Recognition of a head-tail connector protein by a nanobody

The site on this head-tail connector protein from Pediococcus pentosaceus combines greasy and polar helical surfaces with a short strand and a glycine-rich loop. A binder has to cover the nonpolar side chains while replacing the hydrogen bonds that nearby polar groups lose with water. All structures and outcomes described here were computed, with the predicted interface as the basis for judgment, and none was measured.

Target: MTNYKLDDAKKEELVEMLRDSLRLPGDIDAKLLNMYVLSSVQYVLNSINDEQTFDAVVASDLFNFVVVDYATLLYSNRGGVNVPITDNIKSALLQLNSYGY

Starting nanobody: QVQLQESGGGLVQAGGSLRLSCAASGSGFDILVMGWYRQAPGKEREFVAGIDYDGSANYADSVKGRFTISRDNAKNTVYLQMNSLKPEDTAVYYCAVGVVETDDDGYIPLGQFDYWGQGTQVTVSS

In silico complex, binder last:
């Protein structure tokens, strides 16, 4: 299975966290912020080796932090297709991979 | 799957202009970023220009002021206007896109998110 169902409430929470992280006014197009959040979620979940841990990963505060951090990075480097991740994001991804049960 | 088709390459004299186009086809996603990369013989592929969904553009230093990127979201097409061309601009130019899921049901596809065209040759003669 190659899809994951992200709850709409979780997506909206991440979008608002991204908006706050970027200090953007409320009139910025929500579709654009949704796209950055979704791109970041896709990247993070693709970095997790065990799909059975996705629910635990998505529920964690660490997931929220790394998704918003990476989306912030993508937004700051707009126009690039493959934006290199920071060491902090790499470390967070390794920690998320330890969430296996 | 996304399919990319580049066009507009060719042979041009130094100081001349060319306009590259890349049309993306497919369904079930939006294209967050579109861009152009190039590769000259014996060199690594390098970033040329990129543009996000809202039209914010970024350029490599070597092309700033000479190249302009734009996109038409209705056609999922990106354009690169190349002016004041120099022999060192000679390369195969590749279109690249980064996609995201557009569905309203909240499913996140897991897999390939960056797609690349087959390339179009630009040759600038002196």
């Amino acid at each position: 299975m190659t899809n994951y169902k992200l709850d709409d409430a979780k997506k909206e929470e991440l979008v608002e966290m991204l908006r706050d992280s970027l200090r953007l006014p409320g009139d910025i197009d929500a579709k654009l912020l949704n796209m950055y959040v979704l791109s970041s979620v896709q990247y993070v979940l693709n970095s997790i080796n065990d799909e059975q841990t996705f629910d635990a990963v998505v529920a964690s505060d660490l997931f929220n932090f790394v998704v918003v951090d990476y989306a912030t990075l993508l937004y700051s480097n707009r126009g690039g297709v493959n934006v290199p991740i920071t060491d902090n994001i790499k470390s967070a991804l390794l920690q998320l991979n330890s969430y296996g049960y | 799957q996304v399919q990319l088709q580049e066009s507009g390459g060719g042979l041009v004299q130094a100081g001349g202009s060319l306009r590259l186009s890349c049309a993306a086809s497919g369904s079930g996603f939006d294209i967050l970023v579109m861009g152009w990369y190039r590769q000259a013989p014996g060199k690594e592929r390098e970033f040329v220009a990129g543009i996000d969904y809202d039209g914010s553009a970024n350029y490599a230093d070597s092309v700033k002021g000479r190249f302009t990127i734009s996109r038409d979201n209705a056609k999922n097409t990106v354009y690169l206007q190349m002016n004041s061309l120099k022999p060192e601009d000679t390369a195969v130019y590749y279109c690249a896109v980064g996609v995201v899921e557009t569905d309203d049901d909240g499913y996140i596809p897991l897999g390939q998110f960056d797609y690349w065209g087959q390339g179009t040759q630009v040759t600038v003669s002196s």

Numbering runs sequentially along each chain, without an antibody scheme. Each mutant was compared with the parent sequence, the best design up to that point.

1. The binder's CDR3 received I to N at position 108 and P to Y at 109. I108 had paired its backbone with target Y4 and contacted L6, V41 and Q42, while P109 grazed T2, N3 and Q42. The mutant outperformed in silico and became the parent sequence. N108 kept little contact, but Y109 reached target L6, L38 and V41, perhaps taking over the nonpolar role.

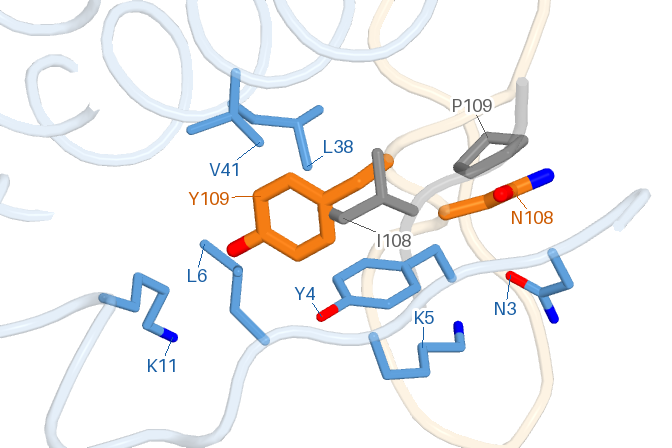
Replacements at 108 and 109 near target Y4, L6, L38 and V41, with old side chains gray, new ones orange and target residues blue. Each close-up shows one of several predicted models, with close polar atoms joined by dashes; some don't hold up in repeat predictions, and the text doesn't count them.

2. Next came G to R at position 98 and N to V at 108, where the old residues only brushed target V81 and N3 to K5, respectively. Expected to be a stronger binder, this mutant became the parent sequence. R98 hydrogen-bonded to target Y70 and the V81 backbone. V108 restored backbone pairing with Y4 and nestled against Y4, L38, V41 and Q42. Arginine's reach and valine's preference for strands may both have helped.

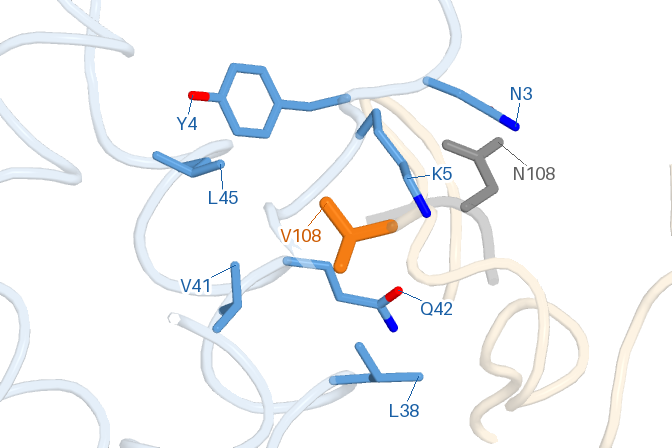
N to V at 108, beside target Y4, L38, V41 and Q42.

3. R to M at position 98 was combined with V to W at 100. R98 had bonded to target Y70 and V81, and V100 had rested on M35, L38 and S39. The mutant was a far poorer predicted binder. M98 touched V81 without hydrogen bonding, and W100 lost S39. Missing donors and excess bulk were both plausible causes.

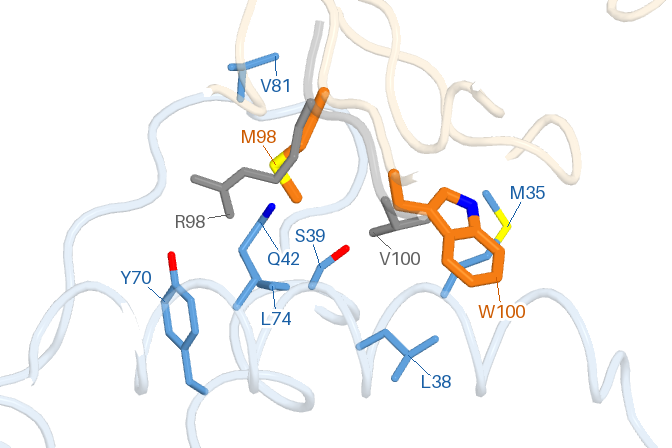
Replacements at 98 and 100 among target M35, L38, S39, Y70 and V81.

4. The replacements were D to I at positions 52 (CDR2) and 103, and Y to Q at 109. D52 had hydrogen-bonded to target Y36 and formed a salt bridge with R78. D103 had skimmed K31 and L38, and the Y109 backbone now bonded to Q42 and N46. The mutant underperformed in silico. I103 gained helix contacts, apparently too little to offset I52 losing its polar bonds and Q109 losing the bond to Q42.

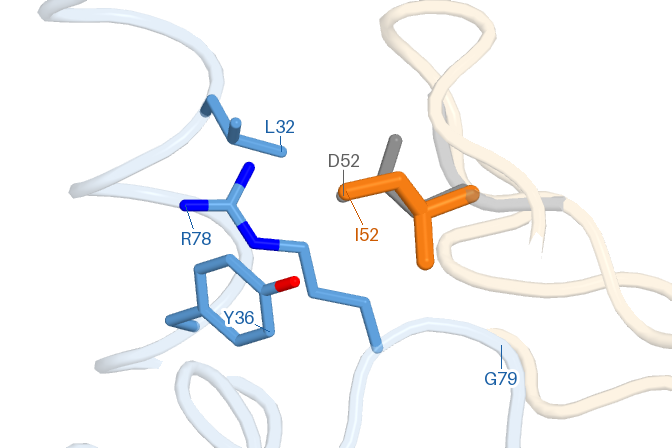
D to I at 52, near target Y36 and R78.

5. This mutant carried D to E at position 52, Y to I at 53 and L to M at 110. D52 had engaged target Y36 and R78, Y53 had covered K31 and M35, and L110 had contacted M1 through Y4 and F54. The combination was computed to be highly unfavorable. E52 kept the Y36 bond without the salt bridge, I53 lost K31, and M110 lost backbone pairing with T2. Shape evidently mattered even where charge or greasiness was preserved.

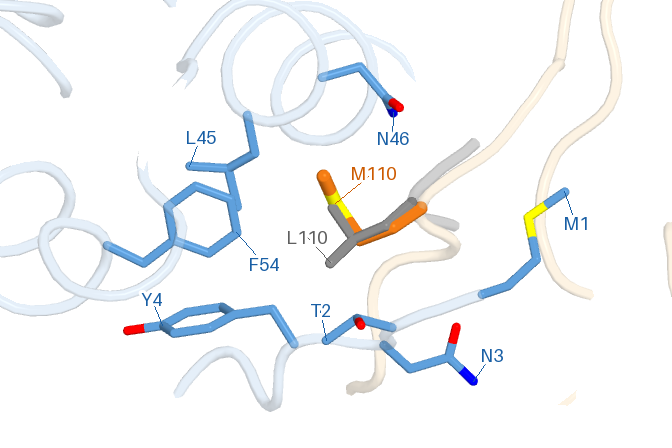
L to M at 110, near target T2, N3 and F54.

6. L to A at position 32, in CDR1, accompanied Y to F at 53. Both old residues had leaned on target M35, with L32 also meeting Y36 and Y53 meeting K31. The mutant was expected to be a much weaker binder. No reliable binding arrangement emerged, so the effects of shortening the leucine and removing the hydroxyl remained unclear.

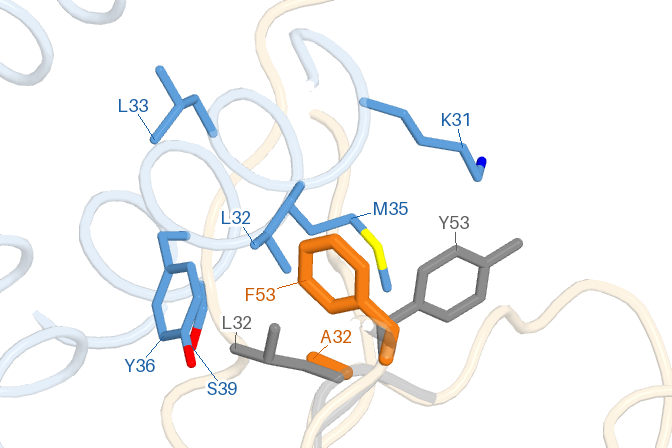
Replacements at 32 and 53, overlaid on the parent's pose near target K31, M35 and Y36.

7. CDR1 received D to S at position 30 and V to I at 33. D30 had formed a salt bridge with target K31, and V33 had lain along G79 to V81. Predicted binding was essentially unchanged, and the parent was kept. S30 merely grazed M35, while I33 retained G79 and V81, suggesting that this salt bridge was dispensable.

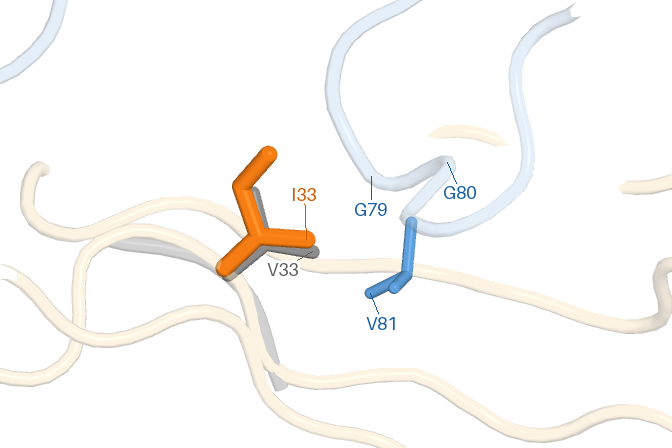
V to I at 33, beside target G79, G80 and V81.

8. S to H at position 56 came with D to V at 103 and F to P at 113. S56 had hydrogen-bonded to target R78, D103 had made only glancing contacts, and F113 had covered Q42, Y43 and N46. The result was a poorer predicted binder. H56 preserved the bond, V103 found no steady partner, and P113 retained only Q42. Proline may have distorted CDR3, which also lost backbone bonds to Q42 and N46.

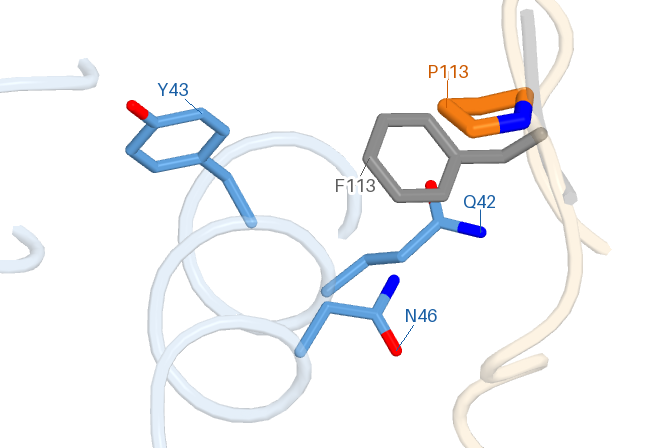
F to P at 113, near target Q42, Y43 and N46.

9. The replacements were R to K at position 98, Y to R at 107 and G to L at 111. R98 had bonded to target Y70 and V81, Y107 had lain against N3 and K5, and the G111 backbone had bonded to N46. The mutant underperformed badly in silico. R107 gained a hydrogen bond to N3, but K98 and L111 lost their predecessors' bonds. Positive charge alone apparently could not substitute for arginine's geometry at 98.

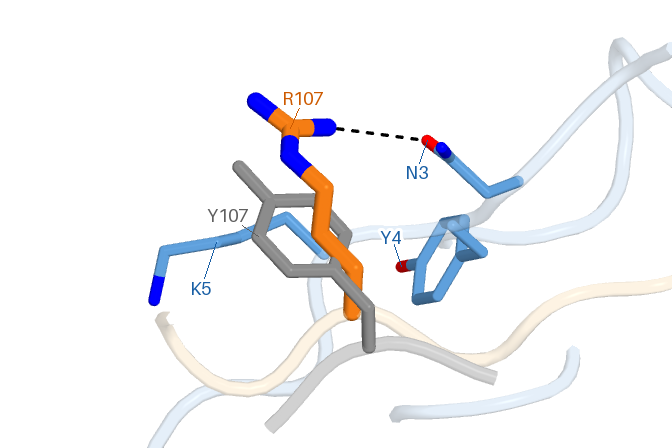
Y to R at 107, beside target N3, Y4 and K5.

10. A to L at position 96 was paired with F to Y at 113. A96 had touched target V81, and F113 had spanned Q42, Y43 and N46. The pair was computed to be roughly neutral and was not retained. L96 kept V81, Y113 kept only Q42, and binder R98 lost its bond to Y70. The contacts did not explain why these losses cost so little.

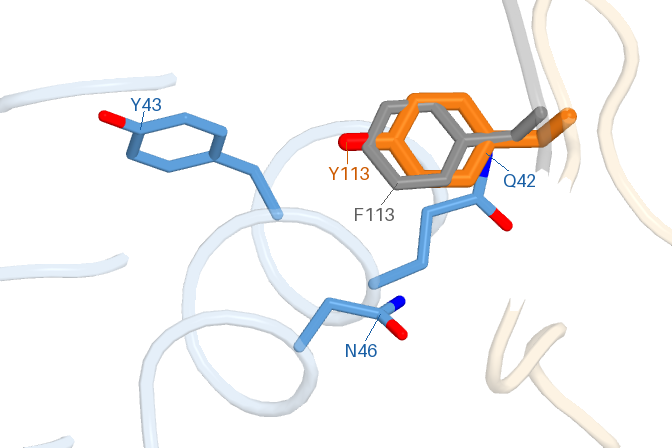
F to Y at 113, near target Q42, Y43 and N46.

11. G to F at position 106 accompanied L to G at 110. Their backbones had paired with target L6 and T2, respectively, and L110 had also contacted F54 and the first residues of the target chain. A weaker binder was expected from this mutant. F106 kept its pairing and added L38, but G110 was left almost without contact, probably the greater effect.

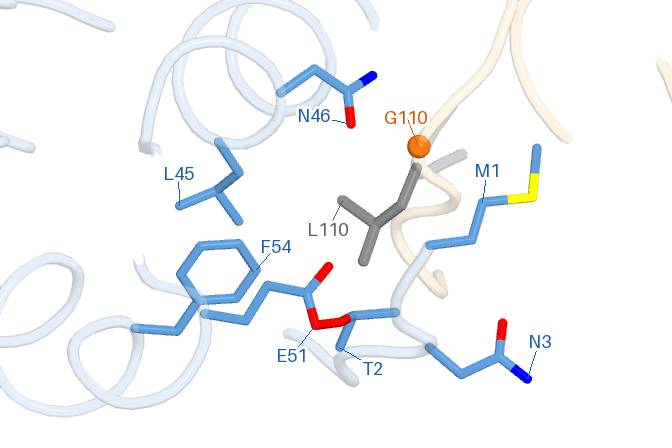
L to G at 110, near target M1, T2 and F54.

12. R to N at position 98 and L to E at 110 replaced the partner of target Y70 and V81 and the partner of T2 and F54. These changes were computed to be strongly unfavorable. The shorter N98 bonded to target S39 instead. E110 approached target E51, likely adding repulsion to the loss of nonpolar contact.

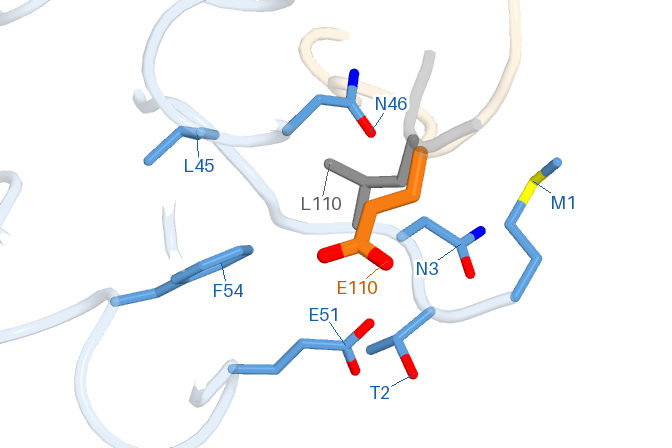
L to E at 110, near target T2, E51 and F54.

13. Two valines were enlarged, V to L at position 100 and V to I at 108. V100 had touched target M35, L38 and S39, and V108 had touched Y4, L38, V41 and Q42. The mutant was a poorer predicted binder. I108 kept its backbone pairing and reached L6, but L100 retained only L38. The extra bulk may have displaced CDR3, which lost backbone bonds to Q42 and N46.

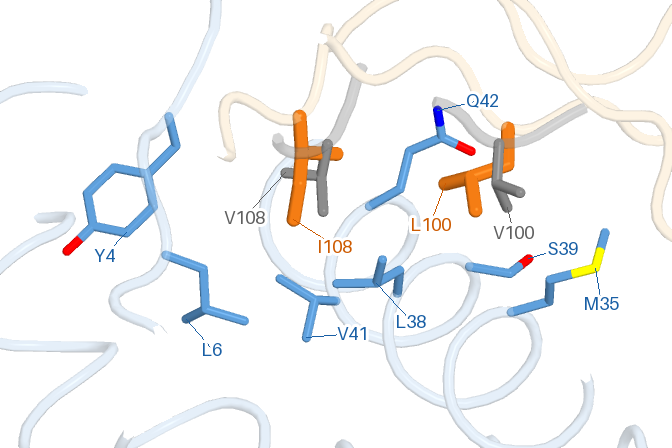
Replacements at 100 and 108 among target Y4, L6, M35, L38 and Q42.

14. I to N at position 31 came with D to G at 54. I31 had grazed target M35, while D54 had contacted target L32 and formed a salt bridge with R78. The mutant performed about equally in silico, leaving the parent in place. N31 stayed peripheral and G54 gave up the bridge, perhaps tolerated because binder D52 still engaged R78. CDR3 also lost backbone bonds to Q42 and N46, so their loss alone could not explain earlier setbacks.

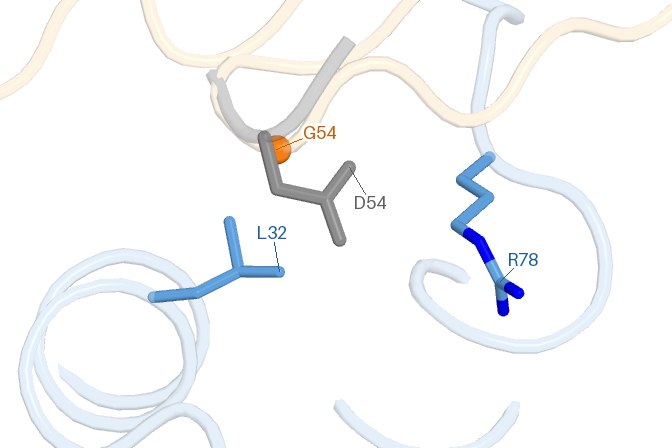
D to G at 54, near target L32 and R78.

15. The replacements were G to Q at position 50, which had brushed target G79, and Y to D at 107, which had contacted N3 and K5. The mutant underperformed in silico. Q50 bonded to the target R78 backbone, but neighboring binder residues lost contacts with G79, V81 and N82, possibly through crowding. D107 lost K5 despite their opposite charges.

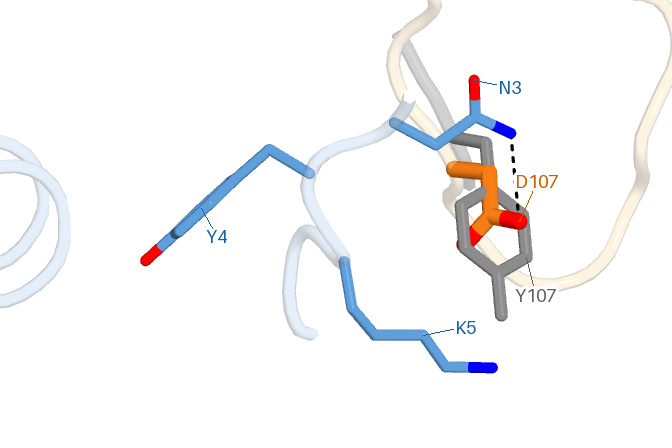
Y to D at 107, beside target N3, Y4 and K5.

16. CDR3 received V to T at position 100, Y to H at 109 and F to E at 113. V100 had rested on target M35, L38 and S39, while Y109 and F113 had both met Q42 and N46. This was a much poorer predicted binder. The complex could not be modelled with confidence, so the increased polarity remained only a suspected cause.

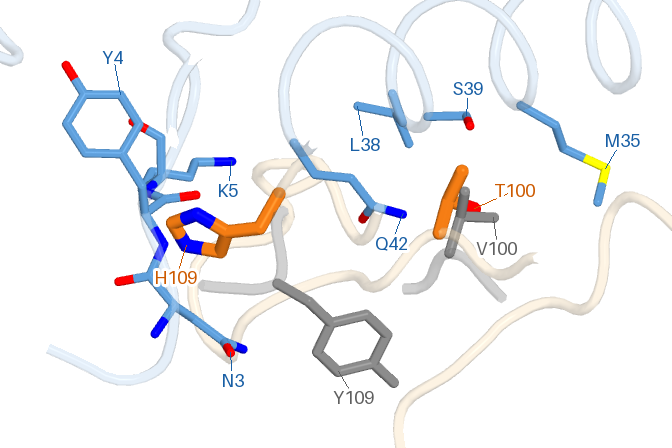
Replacements at 100 and 109, overlaid on the parent's pose near target M35, L38, S39 and Q42.

17. Side chains shrank with V to A at position 33, S to G at 56 and D to S at 105. V33 had lain along target G79 to V81, S56 had bonded to R78, and the D105 backbone had bonded to K5. The mutant was expected to be a stronger binder and became the parent sequence. A33 retained G79, G56 only skimmed R78 and G79, and S105 kept the backbone bond. The contacts offered no clear reason for the gain.

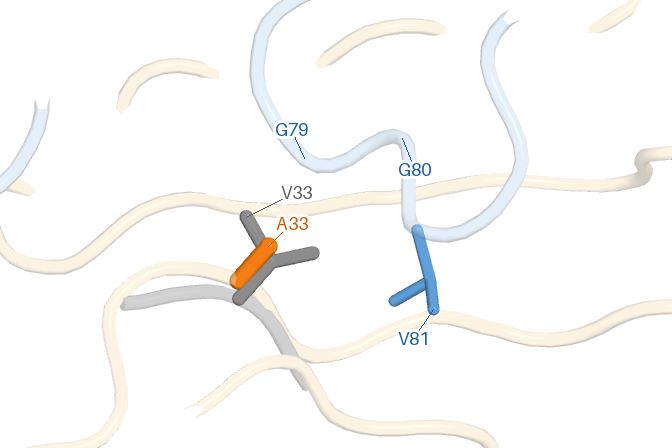
V to A at 33, beside target G79, G80 and V81.

Mutant 17 was the best overall and a far better predicted binder than the starting nanobody. It carried A33, G56, R98, S105, V108 and Y109, and its interface was modelled with confidence.

Final nanobody: QVQLQESGGGLVQAGGSLRLSCAASGSGFDILAMGWYRQAPGKEREFVAGIDYDGGANYADSVKGRFTISRDNAKNTVYLQMNSLKPEDTAVYYCAVRVVETDDSGYVYLGQFDYWGQGTQVTVSS

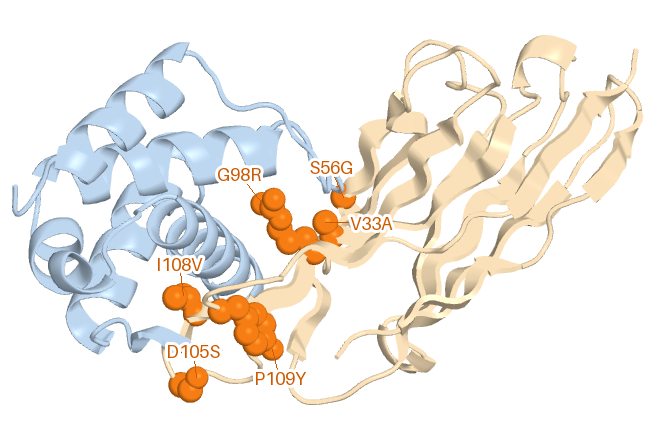
The final complex, with the target pale blue, the binder pale orange and side chains that differ from the start as orange spheres.

Because replacements came in groups, preferences at single positions remain inferences. The predictions favor a CDR3 whose backbone pairs with target T2, Y4 and L6, with compact valines at 100 and 108 against the helix, leucine at 110 against F54, and aromatic residues at 107, 109 and 113. They favor arginine at 98, reaching target Y70 and V81, and aspartate at 52, meeting Y36 and R78. Binder L32 and Y53 cover target M35, while small residues suffice at 33 and 56. The changes to avoid, on these predictions, are extra bulk at 100, loss of the arginine at 98 or the aspartate at 52, proline at 113, and a missing or acidic side chain at 110, close to target E51.